# Reading the interface of a minibinder and a tail assembly chaperone

The target was a tail assembly chaperone E/41/14-like protein from Burkholderiaceae, or possibly one domain of it: MSQSEEKVITLDVPLSLGDALKYESIMLREPTVDELDRSTQTAGSIYAVNAALISMVSSIPLTLIRKLGKTKYEEAVAYLKGFDWTPPKDDAKAPVKTVVLKKPITLNGDNRTYDSIALSEPTVEQLDQSAQVEGTAYACNAELISLVSGVPLAVVRKMGKSSYEEATAFLSGFTWAPPQSGETSETGAPTLPTSSDGDLTPSAA

The starting design was a 77-residue minibinder: MSFVELLRKRFKLFFMFFHPLLVAGEVTEEQAFERLSVGFTPSQRRRFRRELREVVRLYESGEMDAHELQAYYHHLR

Predicted complex (target, then binder):
Amino acid sequence: MSQSEEKVITLDVPLSLGDALKYESIMLREPTVDELDRSTQTAGSIYAVNAALISMVSSIPLTLIRKLGKTKYEEAVAYLKGFDWTPPKDDAKAPVKTVVLKKPITLNGDNRTYDSIALSEPTVEQLDQSAQVEGTAYACNAELISLVSGVPLAVVRKMGKSSYEEATAFLSGFTWAPPQSGETSETGAPTLPTSSDGDLTPSAA
Amino acid sequence: MSFVELLRKRFKLFFMFFHPLLVAGEVTEEQAFERLSVGFTPSQRRRFRRELREVVRLYESGEMDAHELQAYYHHLR
């Protein structure tokens, strides 16, 4: 189910800084990976983190966004949270995937426009390199997407939240599963057996 | 490395690799716990199990989303 590409939240009381800067509404759109990463690094409570995200997405100064009443703040947060990617019910595992971007991305001074991200199974080296990146999982997964696809990191960081979730769900899906116990239990346990498995004493009242 | 730093890094890995799979129903909380707790002492495993269970509960109830939960564990120091 798609989220609306834009949302306008009409304010009961305008946000203003002097006479020249007045906002009667907040216009929101899908947050980018860069905005998600930077806002998660904002010091303070969850309110500070979400206010930073709203400010970045709306282009309204943070000092003004921090003056929002709770109901308008919650309406904004609910909209921004709604940019989910929902996996198809019977999603077949494939060796490759192309994530189609909702809006093409062009870097300043670059003639190339990116409208899709081509992904394949990450290597151990790519996983290791991406996991060491400073920042949040957004920063690390942006690096991983860039390494796997060959798309510049700056382009990847401009991806919308839903495209990021689609990409990361694919990249995370290359898991090895041991044979199930109903299939001739050759190996059913994780790495090392532990002697404590049979050492549990039943609880006595 | 302090356990707080270790916890922070393991939740970063959780949000990178296991949370999308949990949302998709392709991995269970217990499977994520087992893979992420390798090398923990028994007391560290107990603490991490409680934290992971709470993260999953907060997400599934809608009280916090992945963005908010990541922010919490990013600042855990």
């Amino acid at each position: 189910m798609s989220q609306s590409e834009e949302k306008v939240i009409t304010l009961d009381v305008p946000l203003s800084l002097g006479d020249a800067l007045k906002y009667e509404s907040i216009m929101l759109r899908e947050p980018t990976v860069d905005e998600l990463d930077r806002s998660t690094q904002t010091a303070g409570s969850i309110y500070a983190v979400n206010a930073a995200l709203i400010s970045m997405v709306s282009s309204i100064p943070l000092t003004l966004i921090r003056k929002l009443g709770k109901t308008k703040y919650e309406e904004a947060v609910a909209y921004l949270k709604g940019f989910d990617w929902t996996p198809p019910k019977d999603d077949a595992k494939a060796p490759v995937k192309t994530v189609v971007l909702k809006k093409p991305i062009t870097l300043n001074g670059d003639n190339r426009t990116y409208d899709s991200i081509a992904l394949s199974e990450p290597t151990v080296e790519q996983l290791d390199q991406s996991a060491q990146v400073e920042g949040t999982a957004y920063a690390c997964n942006a690096e991983l997407i860039s390494l796997v696809s060959g798309v510049p990191l700056a382009v990847v960081r401009k991806m919308g939240k839903s495209s990021y979730e689609e990409a990361t769900a694919f990249l995370s899906g290359f898991t090895w599963a041991p044979p199930q116990s109903g299939e001739t239990s050759e190996t059913g346990a994780p790495t090392l057996p532990t002697s404590s498995d049979g050492d549990l004493t039943p609880s006595a009242a | 490395m302090s356990f707080v730093e270790l916890l922070r890094k393991r939740f970063k890995l959780f949000f990178m690799f296991f949370h999308p799979l949990l949302v998709a129903g392709e991995v269970t909380e217990e499977q994520a716990f087992e893979r992420l707790s390798v090398g923990f002492t028994p007391s560290q495993r107990r603490r991490f199990r409680r934290e992971l269970r709470e993260v999953v509960r907060l997400y599934e109830s809608g009280e916090m989303d992945a963005h908010e939960l990541q922010a919490y564990y990013h600042h855990l120091r």

Every structure and binding outcome described here came from computational prediction, and none was measured.

The binder met the target mainly through two helices. Helix 1 lay against the target's V133 to N141 stretch and the surface around A169 and S172. Helix 4 rested on the target's L36 to L53 stretch, also reaching its K81 and Y138. Each mutant was compared with the current lead, initially the starting design.

## The contact faces of helices 1 and 4

The first mutant combined M16N and H75W, which lowered predicted binding. On helix 1, M16 had nestled against target A131, A137, C140 and N141, whereas asparagine made only a hydrogen bond to N141. On helix 4, tryptophan gave up the hydrogen bonds from H75 to the backbone of target T40 and T42, lying instead against G44 to I46 and V49. Either loss could have been responsible.

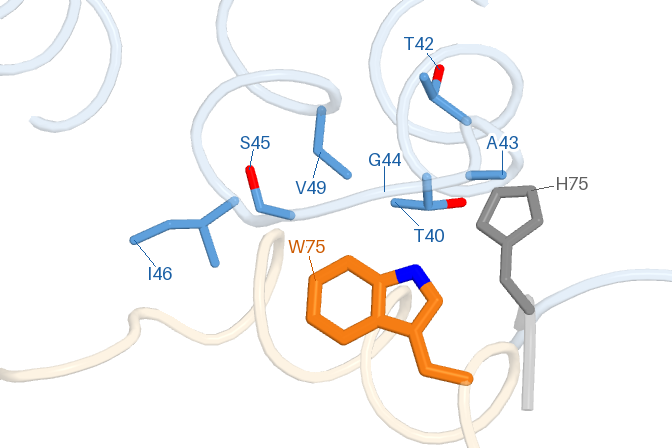
H75W near target T40, T42, I46 and V49, with the old side chain gray, the new one orange and target residues blue. Dashes in these pictures mark polar contacts in a single prediction; some don't hold up in repeat predictions, and the text doesn't count them.

Following A24I and E68W, predicted binding was greatly reduced. A24, on helix 1, had only grazed target P87, but E68, on helix 4, had touched target I46, hydrogen-bonded to N50 and formed a salt bridge with K81. The mutant could not be placed reliably on the target. Replacing a well-paired carboxylate with a bulky ring was the likelier cause, though it was not tested alone.

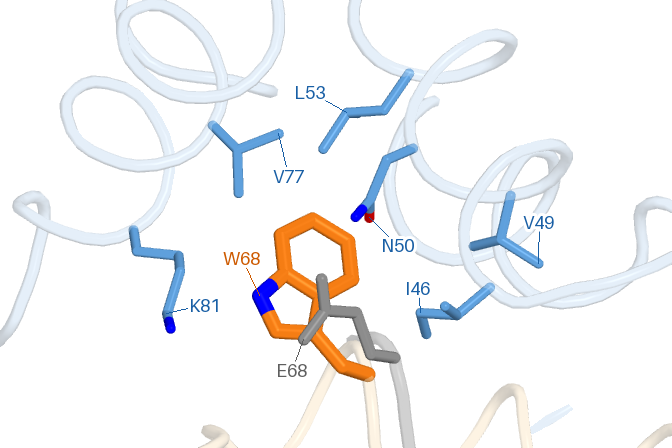
E68W among target I46, N50, V77 and K81.

M16S with H67G made for a far worse predicted binder, again with no dependable model of the complex. H67, on helix 4, had fitted among target L36, T40, L53 and Y138 while hydrogen-bonding to S39. Both substitutions removed packing surface, and glycine may also have loosened the helix.

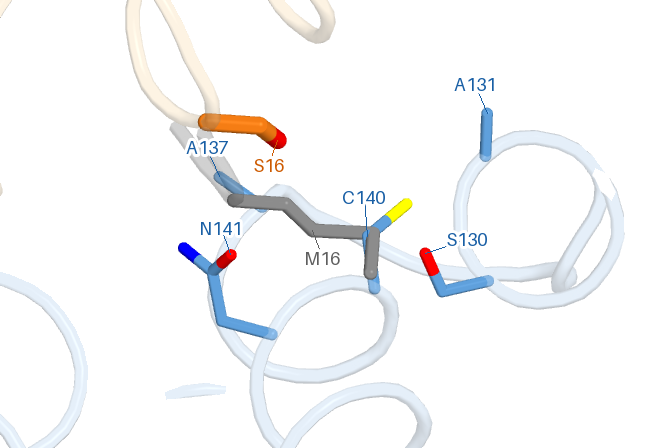
M16S beside target A131, A137, C140 and N141.

Together, P20A and E26K raised predicted binding, and this mutant became the current lead. Alanine kept the proline's contact with target A169, while loop residue 26 traded a salt bridge with target K93 for one with D91, and the binder shifted. Removing proline may have relaxed helix 1, or the reversed charge may have suited its surroundings better.

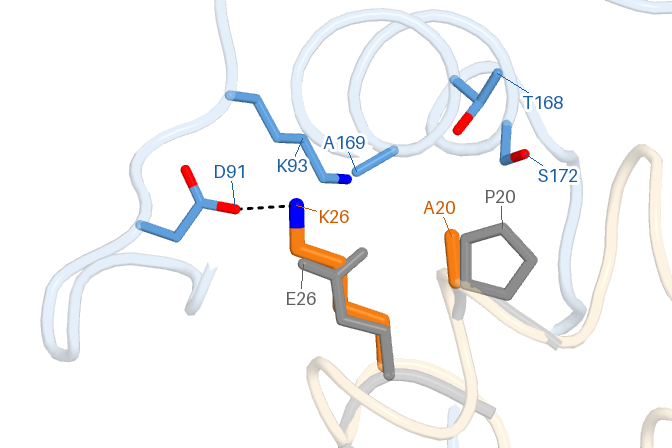
P20A and E26K with target D91, K93, A169 and S172.

## The polar side chains of helix 4

Following Q31T and E68Q, modelled binding was sharply reduced. Position 31, on helix 2, had no lasting target contact in either form. Q68 still touched target I46, but lost the hydrogen bond to N50 and the salt bridge with K81. Because glutamine is nearly the same size as glutamate, this suggested that the negative charge mattered.

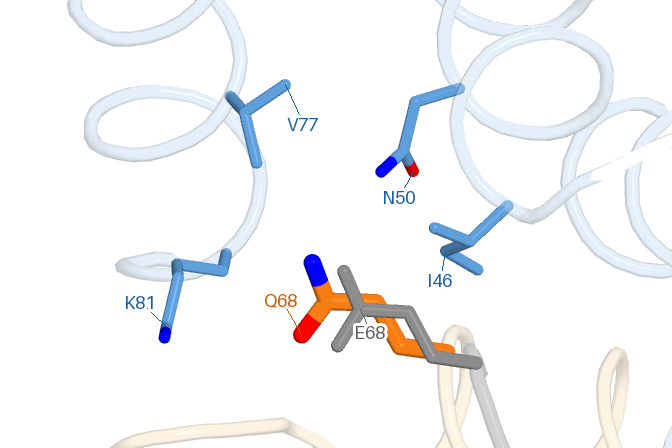
E68Q beside target I46, N50 and K81.

H75N alone made for an essentially unchanged binder in the prediction and was not kept. In the current lead, H75 had leaned on target Q41 and hydrogen-bonded to the backbone of T40 through T42. Asparagine lost the Q41 contacts but preserved the bonds to T40 and T42, so a smaller polar side chain apparently sufficed.

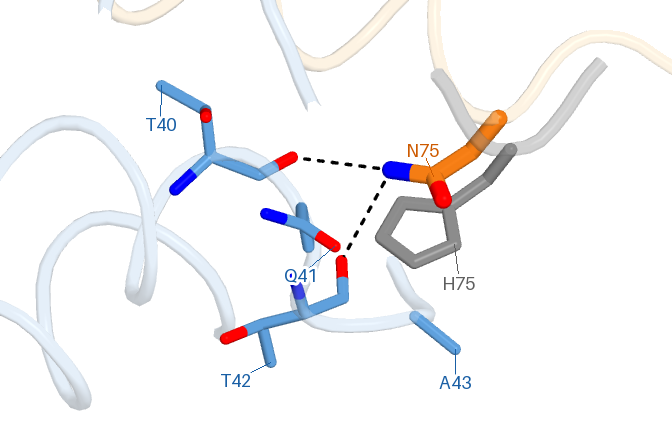
H75N alongside target T40, Q41, T42 and A43.

The pair K26A and H67N lowered predicted binding steeply. A26 lost the salt bridge with target D91. N67 still touched target L36 but no longer reached L53, and its hydrogen bond moved from S39 to T40. Histidine's ring probably combined packing and polarity better than the amide, although the lost charge pair could also have contributed.

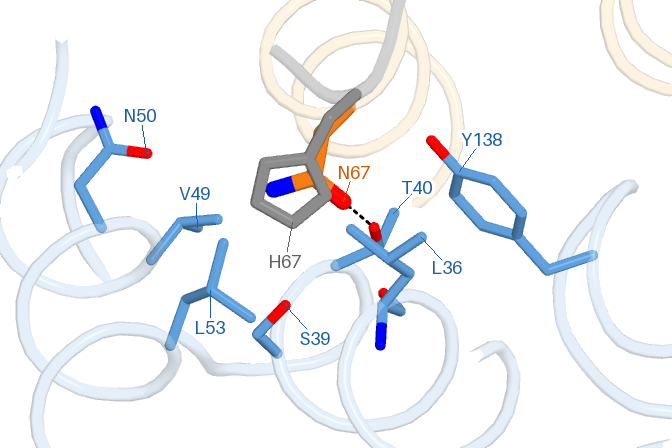
H67N among target L36, S39, T40 and L53.

## Helix 1 and the neighbouring face of helix 4

Following L13R alone, predicted binding was enhanced, and the substitution joined the current lead. L13, on helix 1, had made no persistent target contact, and arginine only brushed target T201 and A204, which hardly explained the gain. The binder did shift, however: H19 now touched and hydrogen-bonded to target E165, and A20 met target S172, while K12, M16 and F17 shed some packing. The benefit may therefore have been indirect.

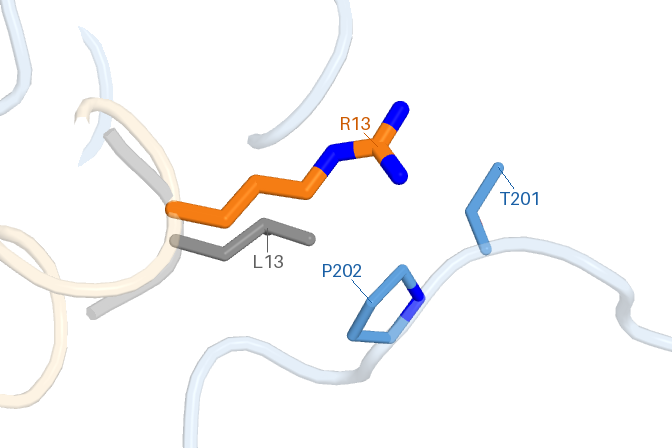
L13R near target T201 and P202.

K12L with Q70M made for about the same predicted binding, so the current lead stood. K12, on helix 1, had hydrogen-bonded to the backbone of target V133 and G135 and rested on T136, whereas leucine only skimmed that region. On helix 4, M70 stayed against target A137 and Y138 but lost glutamine's contact with T40 and its bond to the A137 backbone. These polar contacts seemed dispensable, unless the substitutions offset each other.

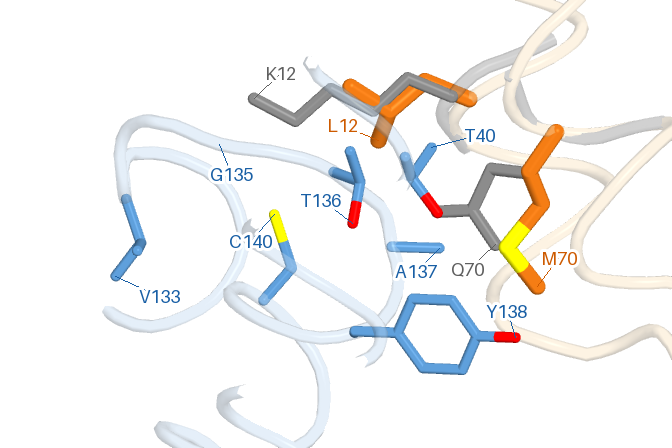
Q70M and K12L with target T40, V133, G135, A137 and Y138.

Combining K12H and M16Y lowered predicted binding drastically and left no trustworthy bound arrangement. M16 had been tucked against target A137, C140 and N141, with backbone hydrogen bonds to N141 and S172. Since position 12 had just tolerated a change, a rigid tyrosine that did not fit methionine's space was the more plausible, though unproven, explanation.

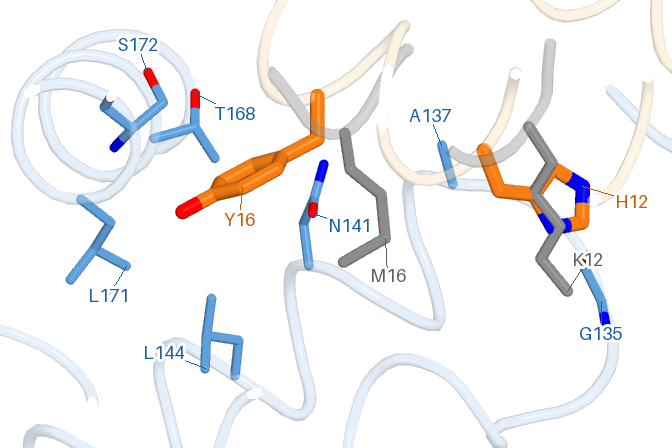
M16Y and K12H near target G135, A137, N141 and S172.

Following A20K and A66S, computed binding was reduced. Where A20 had simply touched target S172, lysine formed a salt bridge with E165 and bonded to the backbone of W85. S66, on helix 4, also hydrogen-bonded to target E165, replacing a glancing contact with Y138. Meanwhile, binder H19 lost target E165 and binder V23 lost target W85, so the new contacts may have displaced more useful ones.

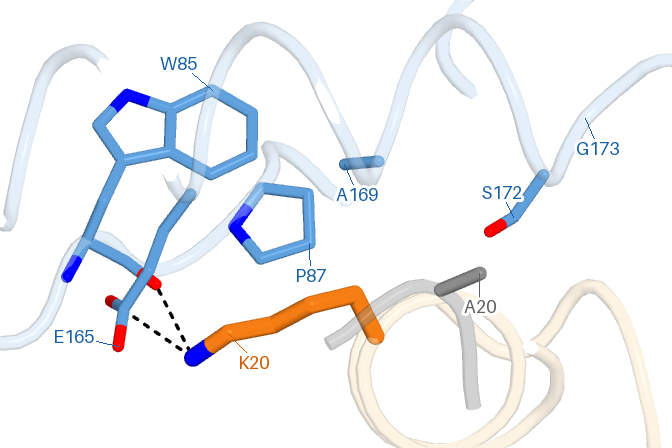
A20K among target W85, E165, A169 and S172.

R13F with H75L made for a much worse predicted binder. F13 held no steady contact with the target. Leucine, whose side chain cannot hydrogen-bond, lost the bond from H75 to the backbone of target T42 and sat only loosely nearby. Binder H19 also left target E165, so the damage may have involved both helices.

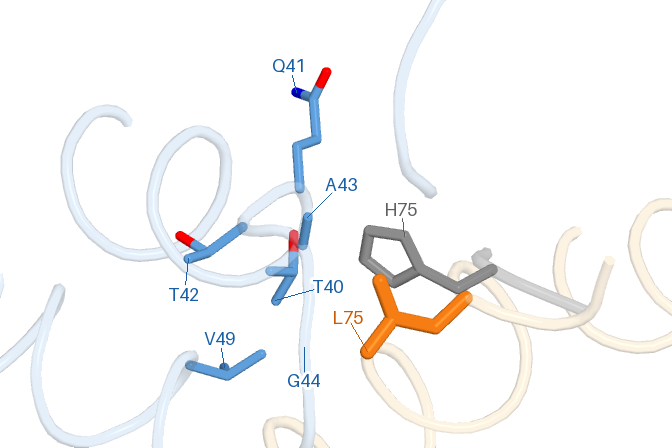
H75L beside target Q41, T42, A43 and V49.

On its own, L21R lowered predicted binding severely. L21, on helix 1, had no stable target contact in the current lead, while arginine reached target S172 and T175. The binder shifted, losing the backbone hydrogen bond between its M16 and target S172, and the link between its H19 and target E165. Accommodating the long, charged side chain probably pulled helix 1 out of position.

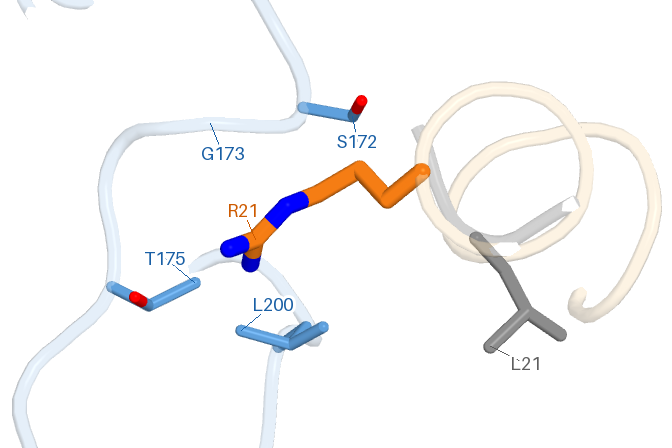
L21R near target S172, G173 and T175.

## Around target Q41, T136 and A169

Following P42I and H74Y, predicted binding was enhanced, and both were carried into the current lead. Position 42, on helix 3, made no regular target contact before or after. On helix 4, tyrosine kept histidine's packing against target Q41 and T136, extended it to T40 and hydrogen-bonded to Q41. The larger ring and its hydroxyl offered the visible explanation, but removing a helical proline may also have helped.

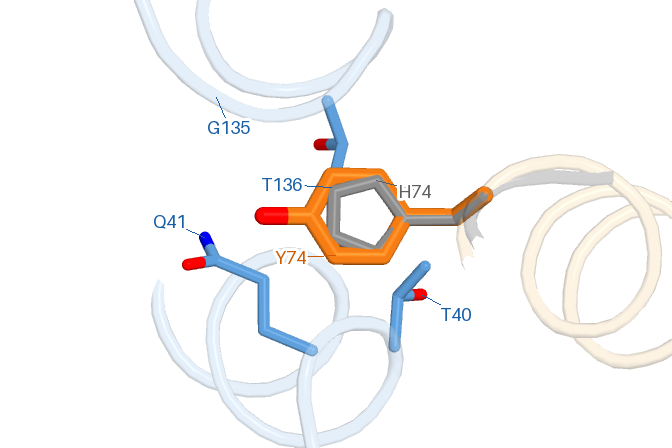
H74Y among target T40, Q41, G135 and T136.

A20Q with A66W made for a worse predicted binder. Alanine had rested on target A169 and S172, whereas glutamine hydrogen-bonded to T168 and the backbone of A169. W66 lost even alanine's faint touch on target Y138. As with A20K, the binder moved, parting its H19 from target E165 and its V23 from target W85, which suggested that position 20 needed to stay small.

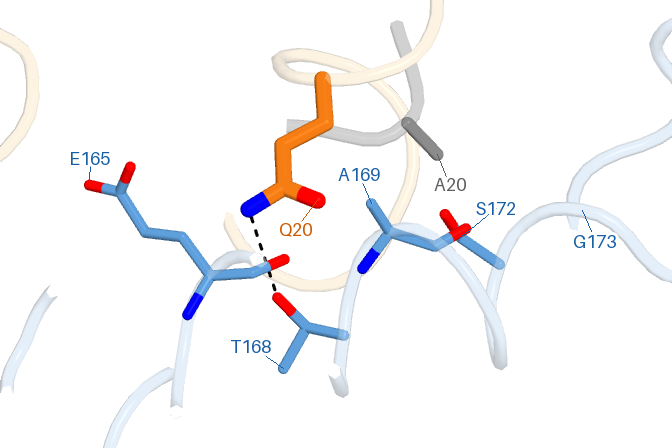
A20Q beside target E165, T168, A169 and S172.

A20M paired with Y74L also lowered predicted binding. Methionine spread across target W85, E165 and A169, and binder H19 again lost its hold on target E165. L74 kept target T40 and Q41 as neighbours but lost T136 and the hydrogen bond to Q41. Charged, polar and nonpolar extensions at position 20 had now fared alike, pointing to size, although each came with another substitution.

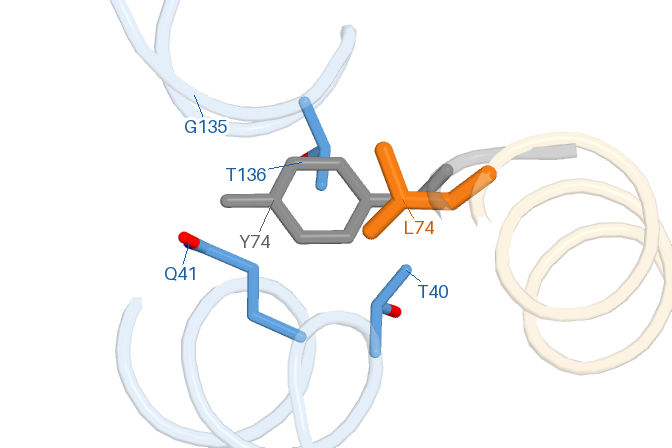
Y74L among target T40, Q41 and T136.

Following K12N and H75Y, modelled binding was greatly reduced. N12 bonded to the backbone of target A137 instead of V133 and G135, and Y75 to the backbone of target Q41 instead of T40 and T42. Nearby, binder H67 lost a hydrogen bond to target T40, and binder Y74 lost its bond to target Q41. The bulkier ring may have disturbed helix 4, though K12N could have shared the blame.

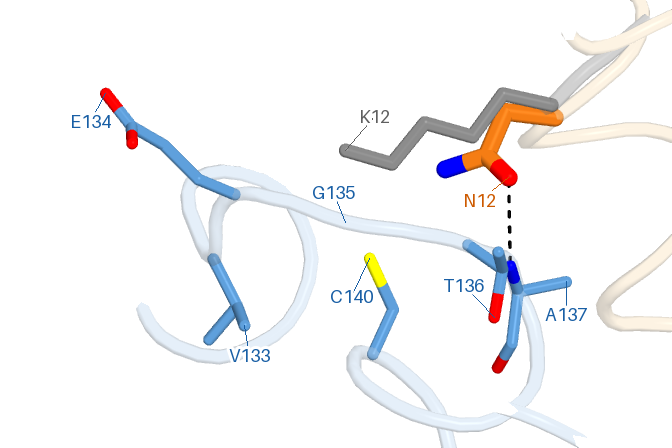
K12N near target V133, G135, T136 and A137.

## The interface as a whole

The best design carried L13R, P20A, E26K, P42I and H74Y. Its interface was confidently modelled, and its predicted binding was far better than that of the starting design.

Its sequence was: MSFVELLRKRFKRFFMFFHALLVAGKVTEEQAFERLSVGFTISQRRRFRRELREVVRLYESGEMDAHELQAYYYHLR

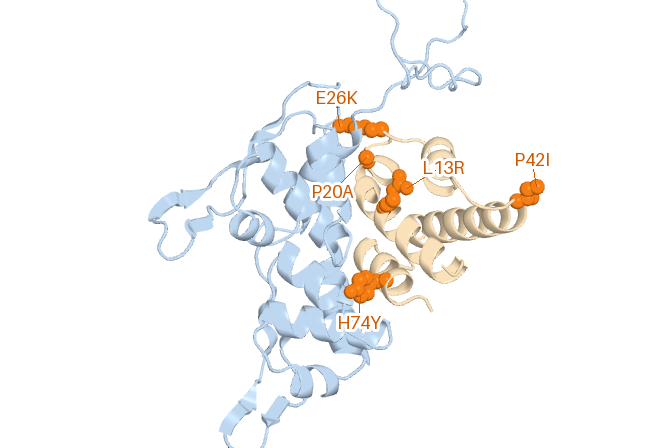
The final complex, with the target pale blue, the binder pale orange and side chains that differ from the start as orange spheres.

On helix 4, the predictions favored side chains that combined packing with polar bonds: histidine at 67 against target L36, S39 and L53, glutamate at 68 for target N50 and K81, and tyrosine at 74 across target T40, Q41 and T136. Position 75 suited a compact hydrogen-bonding residue, histidine or asparagine, facing the backbone of target T40 and T42. Mutants that shrank 67, neutralized 68, or placed leucine or a large aromatic at 75 all fared worse, though each carried a second substitution.

On helix 1, the predictions favored a flexible methionine at 16 against target A137, C140 and N141, a small alanine at 20, and arginine at 13, with H19 free to reach target E165. Lysine at 12 appeared replaceable. Lysine at loop position 26 was retained, but it ended up against target G173, so its earlier salt bridge was probably not essential. The changes to avoid were long side chains at 20 and arginine at 21, which gained contacts of their own while the helix lost those it already had.